# Nanobody mutations at the surface of TsaE

The target is the tRNA threonylcarbamoyladenosine biosynthesis protein TsaE from Mobiluncus.

Target sequence: MTDLETTAALPVLATLETKTAAETRLLGQALAPFLKAGDLLILEGELGAGKTTFTQGLGAGLQVQQRVTSPTFIIARTHPVASGSGLVPLVHVDAYRLQAGDDIESLDLDSALEDSIVVVEWGKGKAEGISPHTLMVEIARPETTLPPGSDFADIPEDTPCVLTFRASAGAWDLSGLPAAWEALVRQA

Starting nanobody, numbered sequentially along the chain: QVQLQESGGGLVQAGGSLRLSCAASGSTGTIFLTGWYRQAPGKQRELLASITSGRVTNYADSVKDRFTISRDNAKNTVYLQINSLKPEDTAVYYCNSVIFLSRSELVDYWGQGTQVTVSS

The two are predicted to dock like this:
């Protein structure tokens, strides 16, 4: 059995199409009010599809003190919030080169989840089951034509994305997410 | 029932300043986003500035050097400081707040507006 078949069976809570990286960032920002400590987000998508852009927006919505960047060299980075604020910090993980089991367990994410929101880029097949409150976010580009030899750092700002949010039935209520995102886009 | 009340408008000489207030009452929800708009006679309503619960601000180019939006969470109030006023700033100023009543219910509320009149 593969974890892909299990993940694909989860109900879709929302599907949203963004037209630009800015809209993708605003969608991350709009998700923040729906999260609490103990929540795990597993982000999947092609390289350059917008996973880090989405997470940057989420960090802004959570009011983390430092700009979110990919934790490429560190594997995992904690983004604190102001002391005494009551806000929830963000732990951002890049699991691209990690194996399920021992590699993931070495990060001690269940301890992080006691007081934080955890986002795992490339976590599909690796991070499932760490938290009972897990949200799967699949980020895809619609078919686009990139010039041969393009690297993903050169992708235009207006690159569209499709984001699909999945979780176990009854675990999450994201019915207000599209309205929250549209309000941000309207006033950007 | 949530109500938004604008205040702080009035008659002011060119070059003057006003501070507009948008106070939300009757809400147990969280203000997610507040925008200040204006509408002059015969013109479309325009967005001037917005502020999120995360304190991210945006400004229309026409006003970004003269207007400042801020919020006071303890008073559940959003302010628009409007400086260096010109006769073309004469309009009715409205606030709009998007409020989470629950996780599934966001509602837009509009105030009734406050008149700003700038005389030469």
């Amino acid at each position: 059995m593969t974890d892909l078949e299990t993940t694909a069976a989860l109900p879709v809570l929302a599907t949203l199409e963004t037209k630009t990286a800015a809209e993708t960032r605003l969608l991350g920002q709009a998700l923040a009010p729906f999260l609490k400590a103990g929540d795990l987000l597993i982000l999947e998508g092609e390289l350059g599809a917008g996973k880090t852009t989405f997470t940057q927006g989420l960090g802004a919505g959570l009011q983390v003190q430092q700009r979110v960047t990919s934790p490429t060299f560190i594997i995992a980075r904690t983004h604190p919030v102001a002391s005494g604020s009551g806000l929830v910090p963000l732990v951002h993980v890049d699991a691209y080169r990690l194996q399920a089991g021992d590699d993931i367990e070495s990060l001690d994410l269940d301890s992080a989840l006691e007081d934080s929101i955890v986002v795992v880029e490339w976590g599909k097949g690796k991070a499932e089951g760490i938290s009972p409150h897990t949200l799967m976010v699949e980020i895809a580009r619609p078919e686009t034509t990139l010039p041969p030899g393009s690297d993903f750092a050169d992708i235009p700002e207006d690159t569209p994305c499709v984001l699909t949010f999945r979780a176990s039935a009854g675990a999450w209520d994201l019915s207000g997410l599209p309205a929250a995102w549209e309000a941000l886009v309207r006033q950007a | 029932q949530v109500q938004l009340q604008e205040s702080g408008g009035g008659l002011v000489q060119a070059g003057g300043s006003l501070r507009l207030s948008c106070a939300a009452s009757g809400s147990t929800g969280t203000i997610f986003l507040t925008g200040w708009y204006r509408q002059a006679p015969g013109k479309q309503r325009e967005l001037l500035a917005s502020i999120t619960s995360g304190r991210v601000t945006n400004y229309a180019d026409s006003v970004k050097d003269r207007f400042t939006i801020s919020r006071d969470n303890a008073k559940n109030t959003v302010y628009l400081q409007i400086n260096s006023l010109k006769p073309e700033d004469t309009a009715v100023y409205y606030c709009n707040s998007v409020i989470f009543l629950s996780r599934s219910e966001l509602v837009d509320y509009w105030g009734q507006g406050t008149q700003v009149t700038v005389s030469s």

Every structure here is a prediction, and every verdict on binding is computed from those structures, not measured.

## CDR1 and CDR2

Round 1 pairs F32M in CDR1 with T52L in CDR2, and the predicted effect is much weaker binding than that of the starting design, our reference. Binder Phe32 rests against the target's Ala30, Pro33, Ala180 and Leu184, while Thr52 only grazes target Gln29 and Leu184. The variant cannot be placed reliably. A flexible methionine may fill that nonpolar patch less well than a ring, but the leucine could also be responsible.

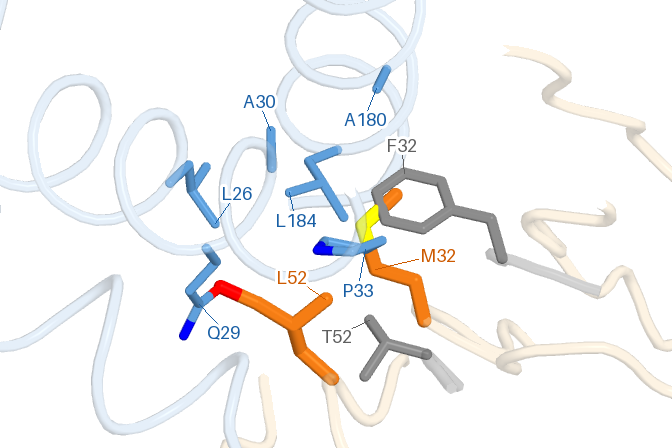
F32M and T52L near target Gln29, Ala30, Pro33, Ala180 and Leu184, with old side chains gray, new ones orange and target residues blue. Only one of the repeated predictions is pictured each time, with dashes for its possible hydrogen bonds; the text counts only contacts that most of the models share.

Round 2 combines L33D in CDR1 with L106A in CDR3 and is flagged for a large predicted loss of affinity. In the reference, Leu33 lies against target Ala183, Leu184 and Gln187, and Leu106 covers target Gly176, Ala179 and Ala180. No dependable binding mode survives. Burying a charge and shrinking a nonpolar side chain are both plausible costs, which this round cannot separate.

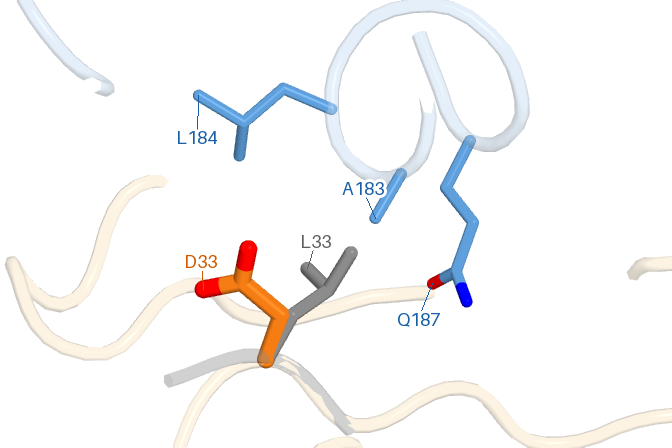
L33D, overlaid on the reference pose, beside target Ala183, Leu184 and Gln187.

Round 3 makes G35Y and S50G, which in this model leave the nanobody far worse at binding. Binder Gly35 just brushes target Gln187, while Ser50 in CDR2 leans on that residue and hydrogen-bonds to its backbone. The variant's placement is uncertain. Tyrosine may crowd the glutamine, and glycine lacks serine's hydroxyl, so either could matter.

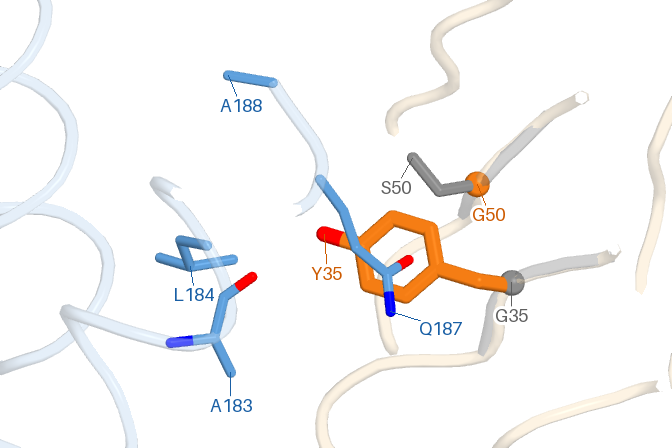
G35Y and S50G, overlaid on the reference pose, near target Ala183, Leu184, Gln187 and Ala188.

Round 4 tries G54N in CDR2, and the expected result is weaker binding. Gly54 hardly reaches target Gln63, a loop residue, whereas the asparagine sits against it and hydrogen-bonds to the backbone of target Ala60. These added contacts do not explain the decline, though the binder's loop may need glycine's flexibility.

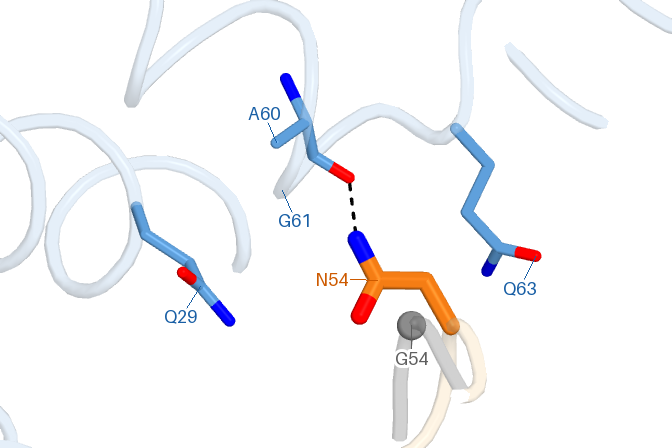
G54N among target Gln29, Ala60, Gly61 and Gln63.

## The target's terminal helix and Phe34

Round 5 introduces D108L in CDR3, flagged for a steep drop in computed affinity. Asp108 forms a salt bridge with Arg186 on the target's C-terminal helix; with leucine, no convincing complex emerges. Leucine offers that charged side chain no partner and may be poorly suited to such polar surroundings.

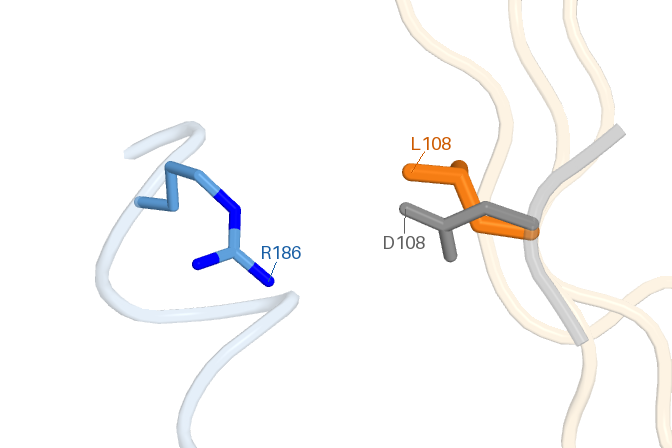
D108L beside target Arg186.

Round 6 joins L33T with G35Y, and the nanobody appears much worse at binding in this model. Threonine offers less nonpolar surface than Leu33 lays against target Ala183, Leu184 and Gln187, and tyrosine adds bulk where Gly35 skims Gln187. The variant finds no reliable position. Since neither mutation is tested alone, the blame stays unassigned.

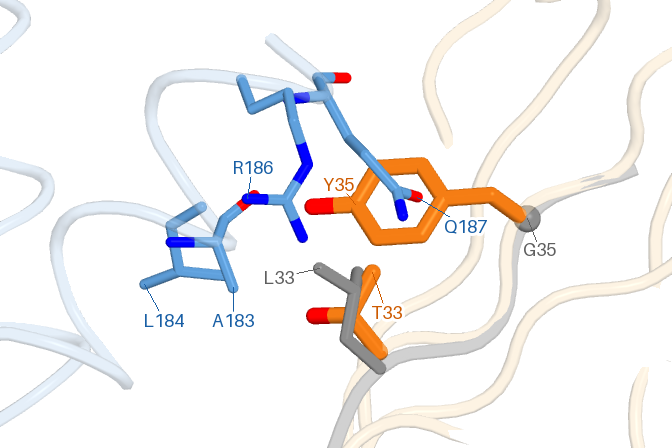
L33T and G35Y, overlaid on the reference pose, by target Ala183, Leu184, Arg186 and Gln187.

Round 7 makes R103S in CDR3, and binding is expected to weaken. Arg103 lies along target Phe34 and hydrogen-bonds to the backbone of Pro33 and Phe34. Serine manages only glancing contact with target Phe34, Asp173 and Gly176. Arginine probably suits this spot because it is long enough to cover the ring while donating hydrogen bonds to the backbone.

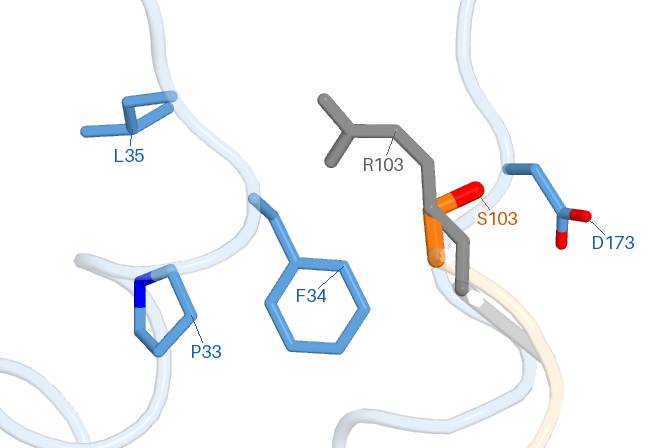
R103S near target Pro33, Phe34, Leu35 and Asp173.

Round 8 tests G35R in CDR1 and draws a flag for a predicted affinity loss. Where glycine only brushes target Gln187, arginine hydrogen-bonds to the backbone of target Ala183. However, binder Tyr37, Ser50 and Asn96 all lose their hydrogen bonds to Gln187. Glycine seems to leave room for that network, a reading consistent with both variants carrying Tyr35.

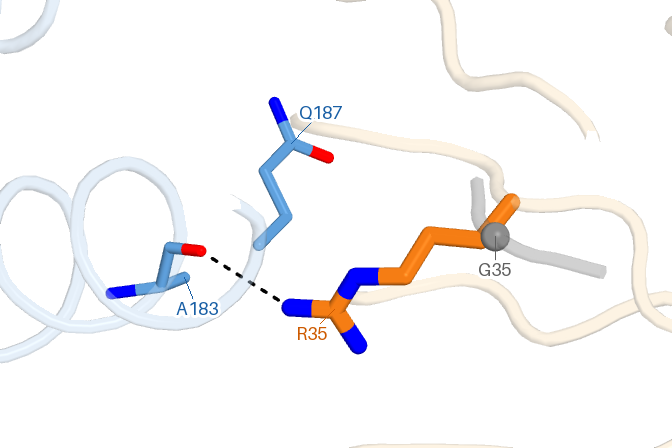
G35R beside target Ala183 and Gln187.

## Along CDR3

Round 9 combines R103Q and D108Q, which in this model appear to leave binding far poorer. The reference uses Arg103 to hold target Pro33 and Phe34, and Asp108 to pair with target Arg186; the variant has no trustworthy docked arrangement. Glutamine can hydrogen-bond, but it is shorter than arginine and lacks aspartate's charge. Either shortfall could contribute.

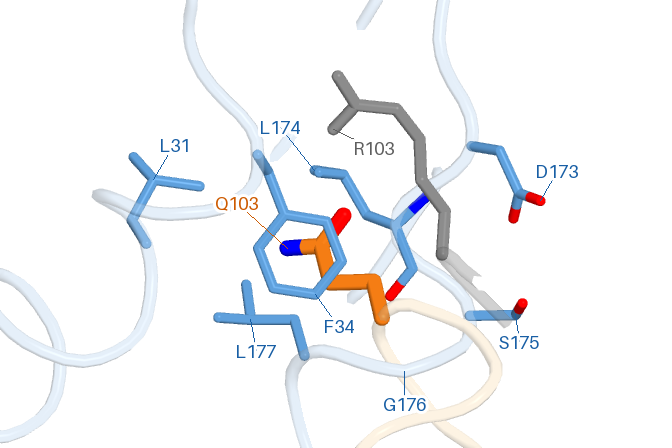
R103Q, overlaid on the reference pose, near target Phe34, Asp173, Ser175 and Gly176.

Round 10 makes S104D, whose predicted effect is much weaker binding. Ser104 only lightly meets target Asp173, Ser175 and Gly176, where a loop enters a helix, yet with aspartate the complex becomes uncertain. Repulsion from Asp173 is a reasonable inference: even a marginal position can be sensitive to charge.

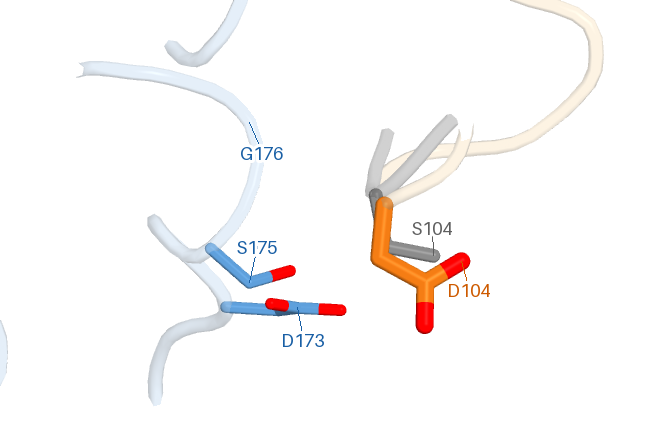
S104D facing target Asp173, Ser175 and Gly176.

Round 11 couples S104D with F32L in CDR1, and the flag is a major loss of modelled affinity. Leucine replaces the ring against target Ala30, Pro33, Ala180 and Leu184, and aspartate again replaces the serine near target Asp173. No clear binding mode results. S104D does this by itself, so we learn little about Leu32.

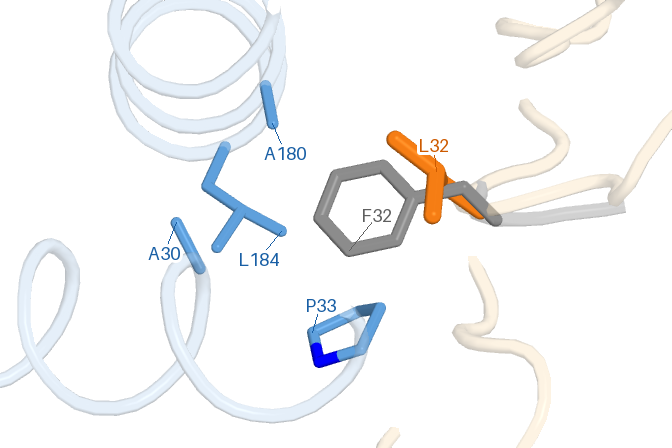
F32L, overlaid on the reference pose, among target Ala30, Pro33, Ala180 and Leu184.

Round 12 tries V98F in CDR3, which in this model leaves the nanobody better at binding. Both valine and phenylalanine rest on target Ala183, and the larger ring may cover that small side chain more fully. The contacts alone do not explain the gain, since binder Leu106 loses touch with target Gly176 and Asp108 loses its salt bridge to Arg186. That bridge is evidently dispensable here, so round 5 may reflect more than its removal. The V98F design becomes the reference.

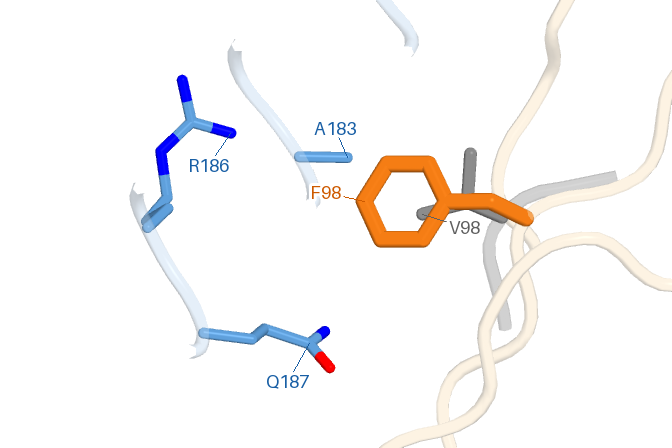
V98F near target Ala183, Arg186 and Gln187.

Round 13 adds L106A to the new reference, and binding is predicted to become far weaker. Leu106 lies over target Ala179 and Ala180, and with alanine the nanobody no longer docks convincingly. A helix face made of alanines is shallow, so the binder probably has to supply the nonpolar bulk. This mutation could also have been enough to cause the loss in round 2.

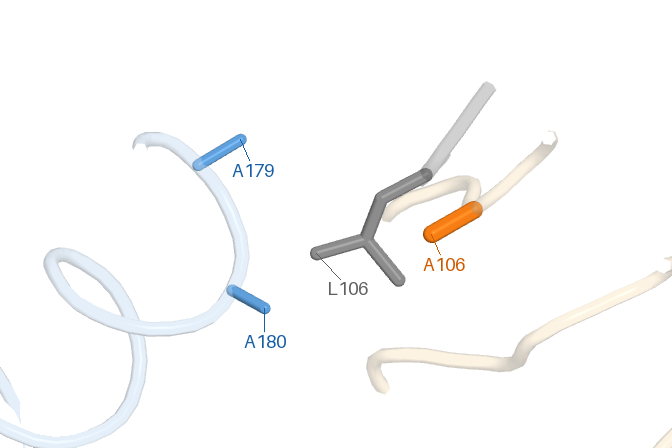
L106A opposite target Ala179 and Ala180.

Round 14 makes D108E, flagged for a predicted affinity gain. Asp108 has no steady target contact in the current reference, whereas glutamate just reaches target Arg186. Keeping the negative charge on a longer side chain may restore some attraction, though the contact is faint. This fits the poor showing of uncharged leucine and glutamine here. D108E joins V98F in the reference.

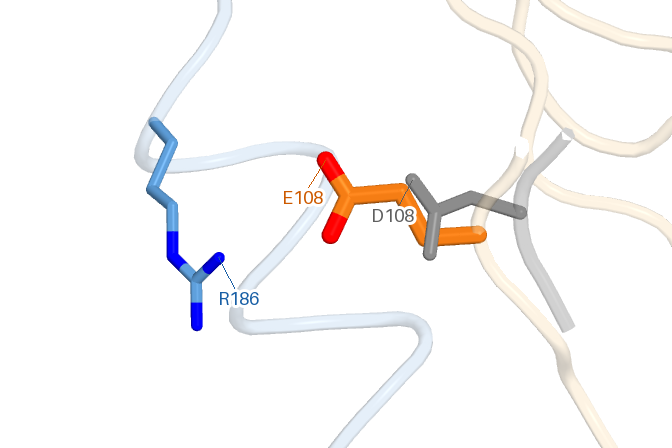
D108E beside target Arg186.

## Around Gln187 and Ala60

Round 15 brings together T34N in CDR1 and V56I in CDR2, and in this model they appear to improve binding. Thr34 only grazes target Gln187, while Asn34 hydrogen-bonds to it through the binder's backbone. Val56 rests on target Gln29, whereas Ile56 rests on Ala60.

Elsewhere, binder Tyr37 gains a hydrogen bond to target Arg186 and settles against Gln187, and binder Asn58 meets target Ala188. Binder Phe32 loses contact with target Ala30, and the backbone of binder Ser53 loses a hydrogen bond to target Gln63. The nanobody may have shifted toward the end of the terminal helix, but neither mutation can be credited alone. Both are kept.

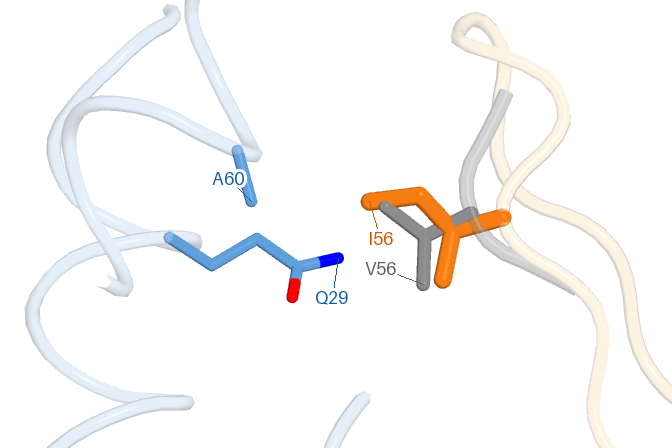
V56I near target Gln29 and Ala60.

## The interface as a whole

The best design carries T34N, V56I, V98F and D108E. It is predicted to bind far better than the starting nanobody, with a confidently modelled interface in which Glu108 forms a salt bridge with target Arg186 and Phe98 also lies against that arginine.

Final sequence: QVQLQESGGGLVQAGGSLRLSCAASGSTGTIFLNGWYRQAPGKQRELLASITSGRITNYADSVKDRFTISRDNAKNTVYLQINSLKPEDTAVYYCNSFIFLSRSELVEYWGQGTQVTVSS

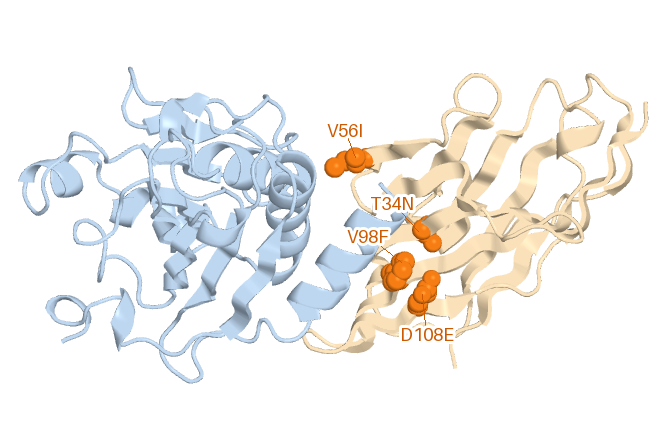
The final complex, with the target pale blue, the binder pale orange and side chains that differ from the start as orange spheres.

The predictions favor a binder that covers the target's alanine-rich helix with substantial nonpolar side chains: Leu106 over Ala179 and Ala180, and Phe98 over Ala183. Binder Phe32, Leu33 and Phe100 extend that cover across target Leu184, Pro33 and Phe34, although none is tested alone.

They also favor polar partners around target Gln187, supplied by binder Tyr37, Ser50, Asn96 and the backbone of Asn34, with Gly35 leaving space. The binder does best with a long hydrogen-bond donor, Arg103, at target Phe34, and a long acidic side chain, Glu108, at target Arg186.

The changes to avoid, by these predictions, are bulk at binder position 35, short side chains at 103 or 106, leucine at 108, asparagine in place of Gly54, and a negative charge at 104 beside target Asp173.